# An antibody Fv against a cyanobacterial antitoxin-domain protein

A histidine, set in a helix between greasy side chains and a polar loop, marks the site studied here. It belongs to the target, an antitoxin Xre/MbcA/ParS-like toxin-binding domain-containing protein from Cyanobacteriota. Every structure and binding effect below is predicted by computation, not measured.

Target sequence: MVLLKAVRRAGEELGLKPQEIDQAIGKRARYSSSERLPKGNNRNFVRQMKVQIQSSMDPHTQQMMIASVLRLHRSLSALVGGDITLMRHWMATANRHTGGVPREQLQDPGQLVKLVQYLDAMRGRP

Starting antibody Fv: VH: QVQLKESGPGLVAPSQSLSITCTVSGFSLTRYYVHWVRQPPGKGLEWLGVIDTDGNTAYNSALMSRLSINRDNSKSQVFLKLNSLQTDDTAIYYCAREGEGFPFAFKYWGQGTLVTVSA VL: DIQMTQSPASLSASVGETVTITCRASENIGRILAWYQHKQGKSPQLLVYNADFLEEGVPSRFSGSGSGTQFSLKINSLQPEDFGSYYCQHFGNSLFTFGGGTKLEIK

The two are predicted to dock like this:
């Protein structure tokens, strides 16, 4: 509970939409009303309702993603002295050293680790 | 290969408007911020403004009443407009792109274009 | 607004000398500082970013240092091609700010 609130606040400061941070940490999938009214002979409504219920991310992976997002936020904040505009700026622009745009890379555990490692190297001078 | 090139009018009369086009190649305007910087003769570098990856802008406060930056992503162009020109707006005007991984510095610069404001 | 005070405003030195240019911020800016060389008739060239990271292709005789409010650019063993103007730059509060510049003249 406390960590979920912290990671959502961190995500907001990083410039993520609520849906983006929730997706990264494996929270509830969004419902669609179109999935309640299957048409024709397509009898996949049970599958569609299961998609509407929740994410399937296991608790261990979720905790690692939460910790990594919090670490990303801390490392980036240290680099820019807590300036939220600079944090969002860094998240929004492409970085060939990490292989993409950080805001997009945050969704993947391996890429998120690369972001944290990159920022630690950038601020790691004593 | 990242390139930026400014194209401007050269000579403009006072009280008129200046329009400069920055044509970029080797990157997308939706992935990098582009900035404008000028240097008046015999003076230092002056930052003018920026357009971000979403098309939002910020400007030097001393100029913001006269300055606008726009873009056309499909043409890979960024536009600078400066209204109500004065002779002290004479300068070399540059567009510049931020670096990778540390986007708080200007890694790539255009050649610059001289704009002279004179009657 | 953050003020960037660069000193000296001008400097004369001989080839082979070591020179230091300083930049002072009016408040703590962490390490968000860059250095540029600007030769007449050329575009500015990034030398150092993140206070002390040397840009690719820049000779190792250039080095940056500092954090917080005090920053320096050092040029060891000055070469004839090093003459020109030098600027520090900070980015904060959505604004890029240049120092006033240092004109380096070679005797």
């Amino acid at each position: 509970m406390v960590l979920l609130k912290a990671v959502r606040r961190a995500g907001e400061e990083l410039g993520l939409k609520p849906q983006e941070i929730d997706q990264a940490i494996g929270k509830r999938a969004r419902y669609s009303s179109s999935e309640r009214l299957p048409k024709g002979n397509n009898r996949n409504f049970v599958r569609q309702m299961k998609v509407q219920i929740q994410s399937s991310m296991d608790p261990h992976t979720q905790q690692m993603m939460i910790a990594s997002v919090l670490r990303l936020h801390r490392s980036l904040s240290a680099l820019v002295g807590g300036d939220i505009t600079l944090m969002r700026h860094w998240m929004a622009t492409a970085n060939r050293h990490t292989g993409g745009v950080p805001r997009e890379q945050l969704q993947d555990p391996g890429q998120l680790v690369k972001l944290v490692q990159y920022l630690d190297a950038m601020r790691g001078r004593p | 290969q990242v390139q930026l090139k400014e194209s401007g009018p050269g000579l403009v009369a006072p009280s008129q408007s200046l329009s400069i086009t920055c044509t970029v190649s080797g990157f997308s305007l939706t992935r990098y911020y582009v900035h404008w910087v000028r240097q008046p003769p015999g003076k230092g570098l002056e930052w003018l403004g920026v357009i971000d990856t979403d098309g939002n802008t910020a400007y030097n406060s001393a100029l913001m009443s006269r300055l606008s930056i726009n873009r056309d992503n499909s043409k890979s162009q960024v536009f600078l407009k400066l209204n109500s020109l004065q002779t002290d707006d004479t300068a070399i005007y540059y567009c510049a792109r931020e670096g990778e991984g540390f986007p708080f510095a200007f890694k790539y610069w255009g050649q610059g274009t001289l704009v002279t404001v004179s009657a | 607004d953050i003020q960037m005070t660069q000193s000296p405003a001008s400097l004369s030195a001989s080839v082979g000398e070591t020179v230091t240019i300083t930049c002072r911020a009016s408040e703590n800016i962490g390490r968000i500082l860059a250095w540029y060389q600007h030769k007449q008739g050329k575009s500015p060239q990034l030398l150092v970013y993140n206070a002390d990271f040397l840009e690719e292709g820049v000779p190792s005789r250039f080095s940056g240092s500092g954090s917080g409010t005090q920053f320096s650019l050092k040029i060891n063993s000055l070469q004839p091609e090093d003459f020109g103007s030098y600027y520090c730059q900070h980015f904060g509060n959505s604004l890029f700010t240049f120092g006033g510049g240092t004109k380096l003249e070679i005797k």

HC and LC mark the antibody's heavy and light chains, each numbered sequentially. Every mutant is made from the best design so far and compared with it, and mutations carry forward only when they improve on it.

## Mutant 1

Is HC Y32->F/HC E98->D/LC I32->F predicted to favour or disfavour binding?

It strongly disfavours predicted binding. In the starting design, HC Y32 rests against target A94, HC E98 hydrogen-bonds to target H89, and LC I32 meets target V80. The mutant cannot be placed reliably. Aspartate may be too short to reach the histidine, but no mutation is tested alone.

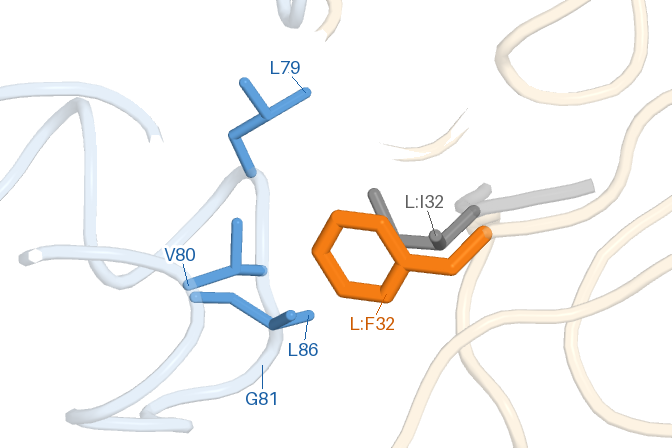
LC I32->F laid onto the earlier pose near target V80 and L86, with the old side chain gray, the new one orange and target residues blue. Here and below, any dashes link polar atoms that lie close in one sampled model; the text counts only contacts that most of the models share.

## Mutant 2

Does the HC R31->S variant retain less predicted affinity than the best design so far?

Yes, far less. This CDR-H1 arginine lies against target A94 and V101, and its backbone hydrogen-bonds to that of A94. With serine, no dependable pose emerges. Serine could make the same backbone bond, so the long side chain probably matters, through its contact surface or its charge.

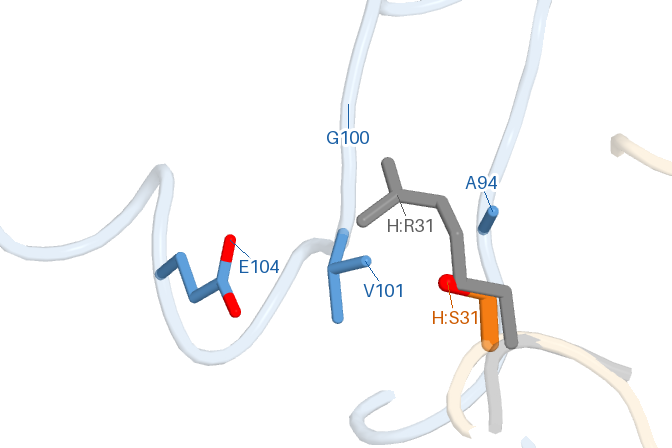
HC R31->S with target A94, V101 and E104.

## Mutant 3

How would predicted binding shift with HC R31->W/HC Y32->V/LC I32->V?

It would likely weaken sharply. The two HC residues originally cover target A94, while LC I32 touches target V80. A rigid ring replaces the flexible arginine and the other side chains shrink, which may spoil the fit, though the mutant's placement is too uncertain to tell.

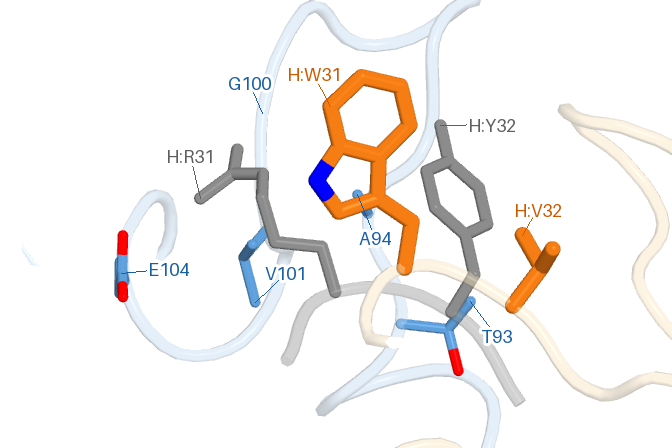
HC R31->W/HC Y32->V with target T93, A94 and V101.

## Mutant 4

Does HC E98->D/LC F53->I/LC S94->G help or hinder modelled binding?

It hinders it greatly, leaving no trustworthy pose. The mutations shorten the acid bonded to target H89, remove a ring from target M122, and delete a side chain that grazes target T85. HC E98->D recurs from mutant 1, again with companions, so its own effect is unknown.

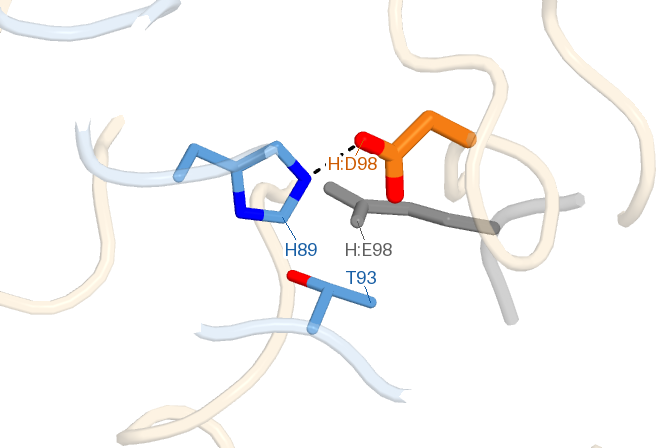
HC E98->D with target H89 and T93.

## Mutant 5

Is HC Y33->N/HC F102->I/LC I32->V expected to retain less affinity?

Yes, much less. HC Y33 lies across target H89 and T93, HC F102 in CDR-H3 meets target M122, and LC I32 meets target V80. The mutant finds no settled position, plausibly because all three replacements offer less nonpolar surface.

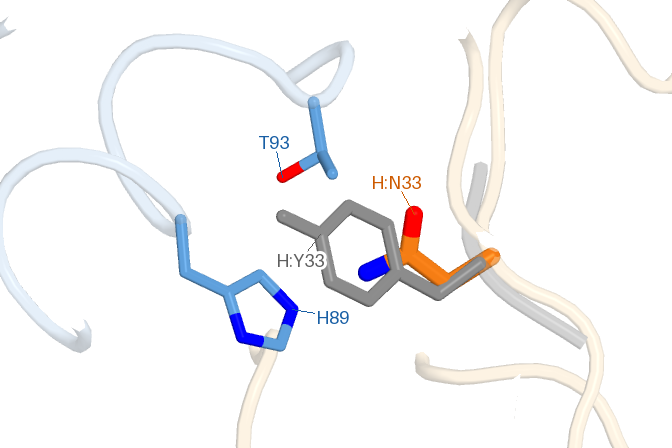
HC Y33->N laid onto the earlier pose beside target H89 and T93.

## Mutant 6

How would modelled binding respond to HC R31->Q/HC E98->T/LC R31->E?

It would probably fall steeply. The original residues contact target A94 and V101, bond to target H89, and brush target M122, respectively. The antibody now sits differently, and none of the replacements keeps a lasting contact. All three alter charge, so the cause cannot be singled out.

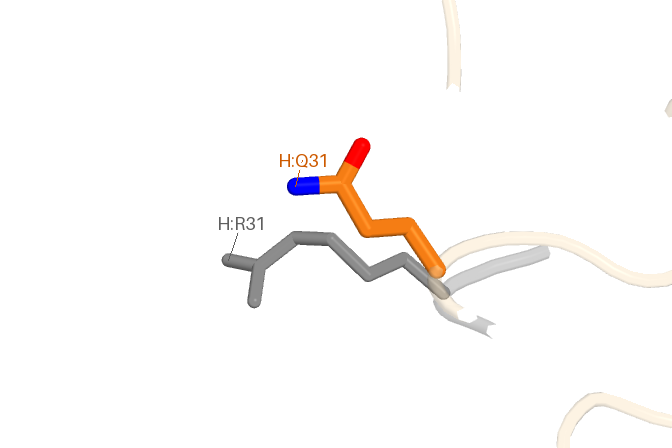
HC R31->Q with the old binder laid onto the new pose, and no target residue near enough to draw.

## Mutant 7

Would LC D52->R/LC F91->W/LC N93->D favour or disfavour binding in the model?

It heavily disfavours modelled binding, and the pose becomes unreliable. LC D52 has no regular target partner, LC F91 rests on target L86 and H89, and LC N93 skims target D83. Tryptophan may crowd the helix, or the new aspartate may repel target D83.

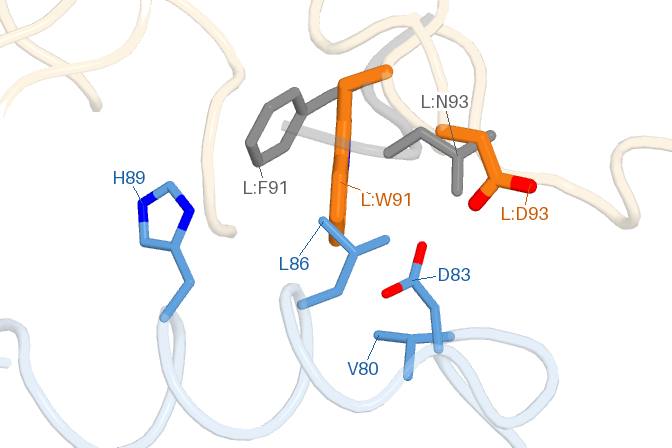
LC F91->W/LC N93->D laid onto the earlier pose near target D83, L86 and H89.

## Mutant 8

Does HC R31->K/HC Y32->W/HC T53->Y leave less computed affinity?

Yes, far less. Lysine preserves the charge beside target A94 and V101, but larger rings arrive at HC 32, also against target A94, and at HC 53, where threonine only brushes target A92 and T93. Crowding is conceivable, though there is no reliable complex to inspect.

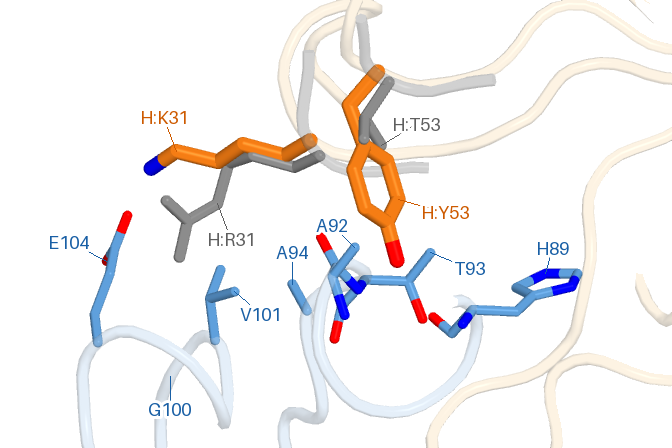
HC R31->K/HC T53->Y laid onto the earlier pose near target A92, T93, A94 and V101.

## Mutant 9

What would HC Y33->G/LC N50->G/LC N93->K do to predicted binding?

It would likely weaken it greatly. The glycines remove the ring on target H89 and T93 and the amide bonded to the backbone of target M122. Lysine could in principle attract nearby target D83, yet the combination yields no convincing pose.

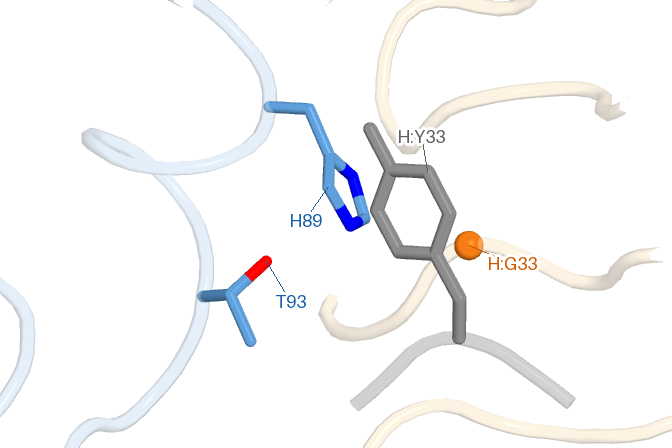
HC Y33->G with target H89 and T93.

## Mutant 10

Is LC F53->I expected to favour or disfavour binding?

It disfavours predicted binding. The CDR-L2 phenylalanine lies against target M122, which isoleucine scarcely reaches. LC N50 also loses its hold on that methionine, and HC E100 loses its salt bridge to target R96. A flat ring seems to suit methionine better, and may steady the wider interface.

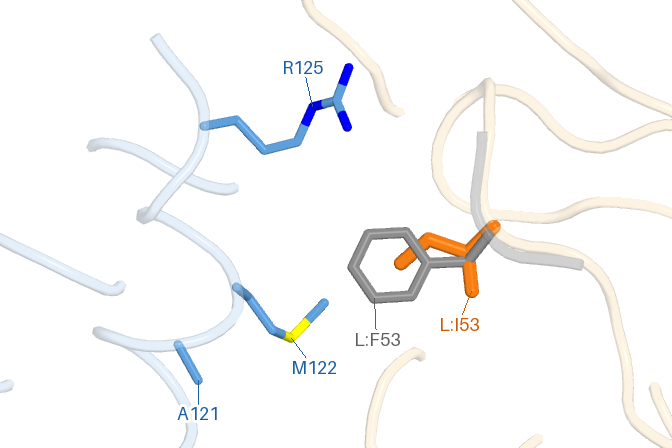
LC F53->I with target A121, M122 and R125.

## Mutant 11

Does the HC Y33->L variant hold less predicted affinity?

Yes, much less, and its placement is uncertain. Leucine is hydrophobic but lacks the flat face and hydroxyl that tyrosine brings to target H89 and T93. Greasiness alone seems insufficient, consistent with the mutants carrying asparagine or glycine here.

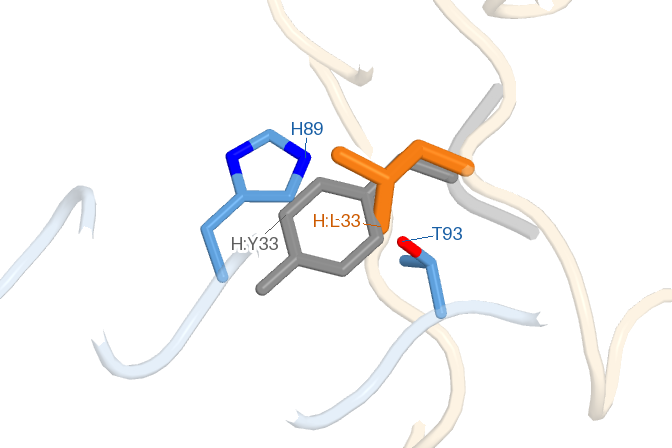
HC Y33->L laid onto the earlier pose beside target H89 and T93.

## Mutant 12

How would computed binding shift if the antibody took on HC F104->S?

It would probably drop sharply. This CDR-H3 ring nestles against target V80, L86 and H89, and with serine the complex cannot be modelled with confidence. A small polar side chain presumably leaves that largely nonpolar patch uncovered.

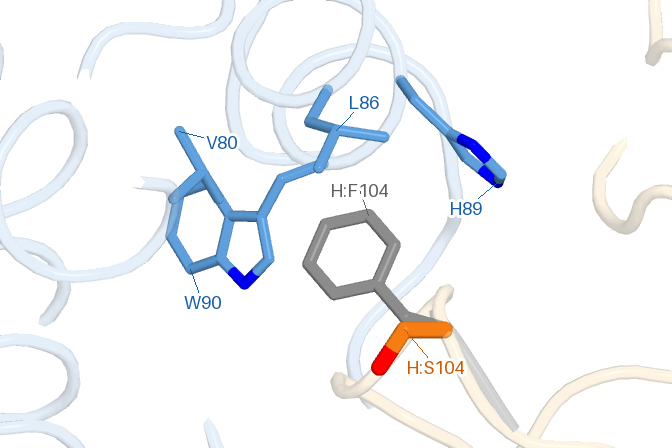
HC F104->S laid onto the earlier pose near target V80, L86 and H89.

## Mutant 13

Does HC P103->E favour or disfavour predicted binding?

It favours predicted binding and is carried forward. Proline sits against target H89 and W90, whereas glutamate forms a salt bridge with target R96. Elsewhere, HC D54 pairs with target R103, HC E100 bonds to the backbone of target R96, and HC F102 reaches target L76.

In exchange, hydrogen bonds from HC G101 to target W90 and from LC N50 to target M122 vanish, as does the contact of LC I32 with target V80. The added acid probably suits the arginine, and removing proline may let CDR-H3 resettle.

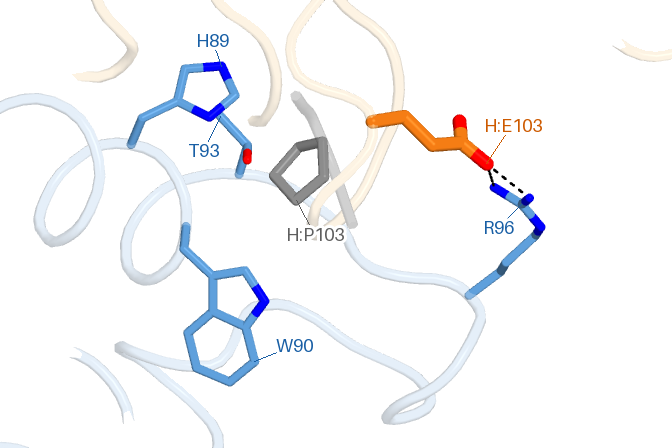
HC P103->E with target H89, W90 and R96.

## Mutant 14

Does HC Y32->F/HC A58->T retain less modelled affinity than the best design so far?

No, it holds more, and both mutations stay. Phenylalanine rests on target A94 just as tyrosine does, HC 58 has no steady target contact either way, and HC E100 slips off target N95. These contacts do not explain the gain. HC Y32->F also appears in mutant 1, so context evidently matters.

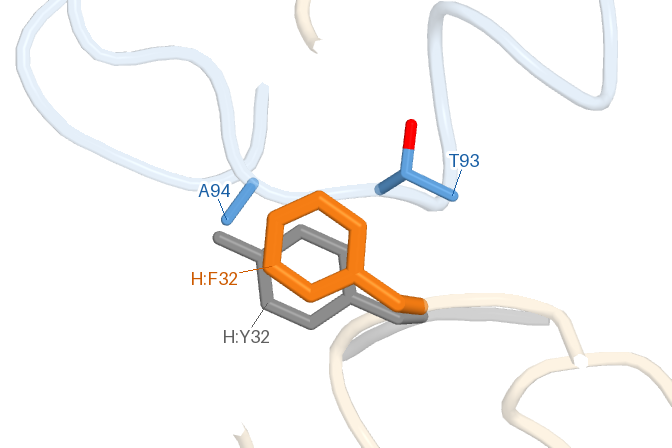
HC Y32->F with target T93 and A94.

## Mutant 15

How would predicted binding change with HC Y33->L/HC E100->R/LC S94->D?

It would likely weaken greatly, with no dependable pose. HC E100 forms a salt bridge with target R96, which arginine would be expected to repel, and LC S94 by now hydrogen-bonds to target T85. However, HC Y33->L is very damaging alone in mutant 11 and could account for the loss.

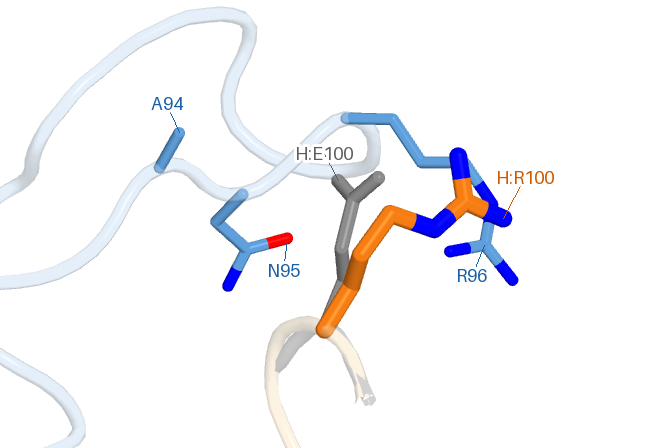
HC E100->R laid onto the earlier pose near target N95 and R96.

## Mutant 16

Is LC G30->N/LC I32->F/LC F91->L computed to favour or disfavour binding?

It favours computed binding, and all three are kept. At LC 32, isoleucine now touches only target L86, while phenylalanine spans target V80 too. Leucine at LC 91 largely gives up the old ring's contact with target L86. LC N30 grazes target V80 and G81, where glycine has no steady contact, and LC S94 adds a backbone hydrogen bond to target T85.

Shrinking LC 91 may make room for the new ring, room that mutant 1 would lack, but no single mutation can take the credit.

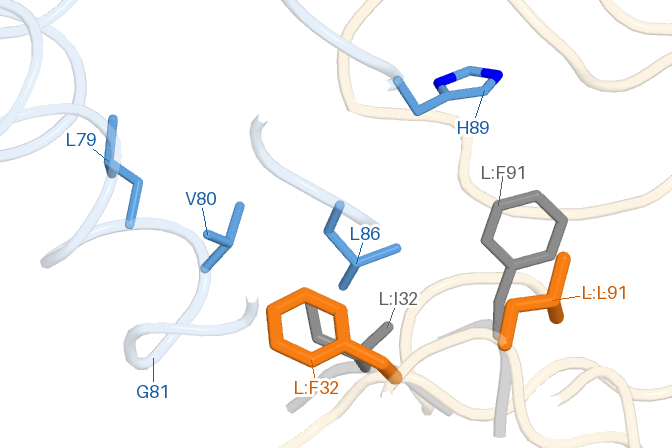
LC I32->F/LC F91->L with target V80, G81, L86 and H89.

## Mutant 17

Does HC R31->M/HC T53->I/HC E100->Y retain less predicted affinity?

Yes, far less. Methionine keeps arginine's contacts with target A94 and V101 but loses the salt bridge it has by now formed with target E104. Tyrosine still lies against target R96, without glutamate's salt bridge or its hydrogen bond to the backbone. HC I53 and HC Y33 both gain a firm contact with target A92, which apparently cannot repay the lost charge pairs.

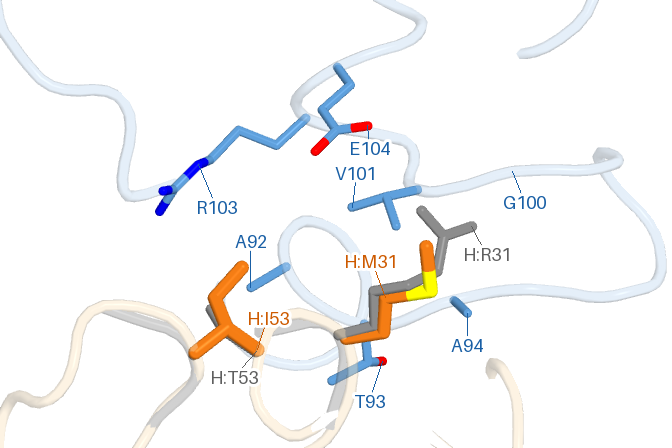
HC R31->M/HC T53->I with target A92, A94, V101 and E104.

## What this target wants

The best design overall is mutant 16, carrying HC Y32->F/HC A58->T/HC P103->E/LC G30->N/LC I32->F/LC F91->L. It is predicted to bind far better than the starting design, with a confidently modelled interface.

Final sequence: VH: QVQLKESGPGLVAPSQSLSITCTVSGFSLTRFYVHWVRQPPGKGLEWLGVIDTDGNTTYNSALMSRLSINRDNSKSQVFLKLNSLQTDDTAIYYCAREGEGFEFAFKYWGQGTLVTVSA VL: DIQMTQSPASLSASVGETVTITCRASENINRFLAWYQHKQGKSPQLLVYNADFLEEGVPSRFSGSGSGTQFSLKINSLQPEDFGSYYCQHLGNSLFTFGGGTKLEIK

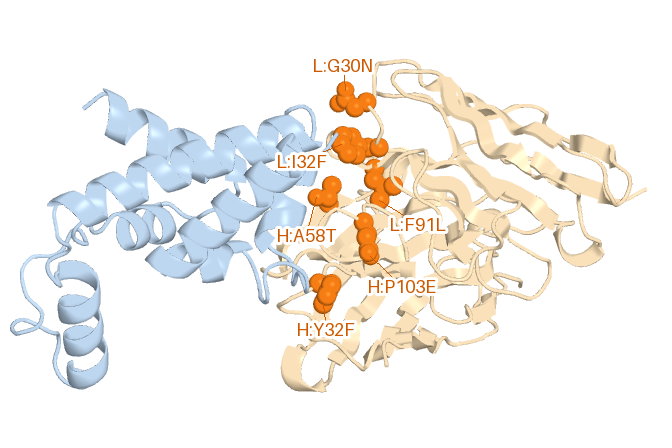
The whole final complex, with the target pale blue, the binder pale orange and side chains that differ from the start as orange spheres.

The predictions favour aromatic rings over the target's nonpolar surface. HC F104 and LC F32 cover target V80 and L86, while HC F102 reaches target L76, L79, V80, W90, L119 and M122. At target H89, they favour tyrosine at HC 33 alongside a hydrogen-bonding glutamate at HC 98.

On the polar side, they favour complementary charges: HC E100 and HC E103 for target R96, despite the like charge of HC K107 nearby, HC D54 for target R103, and HC R31 for target E104. HC R31 and HC F32 also hold target A94, while LC N93 and LC S94 hydrogen-bond to target D83 and T85.

The clearest changes to avoid, each predicted to weaken the starting design alone, are serine at HC 31 or HC 104, leucine at HC 33 and isoleucine at LC 53. Trading salt bridges for extra nonpolar contact also looks unfavourable, though that evidence comes from mutations made together.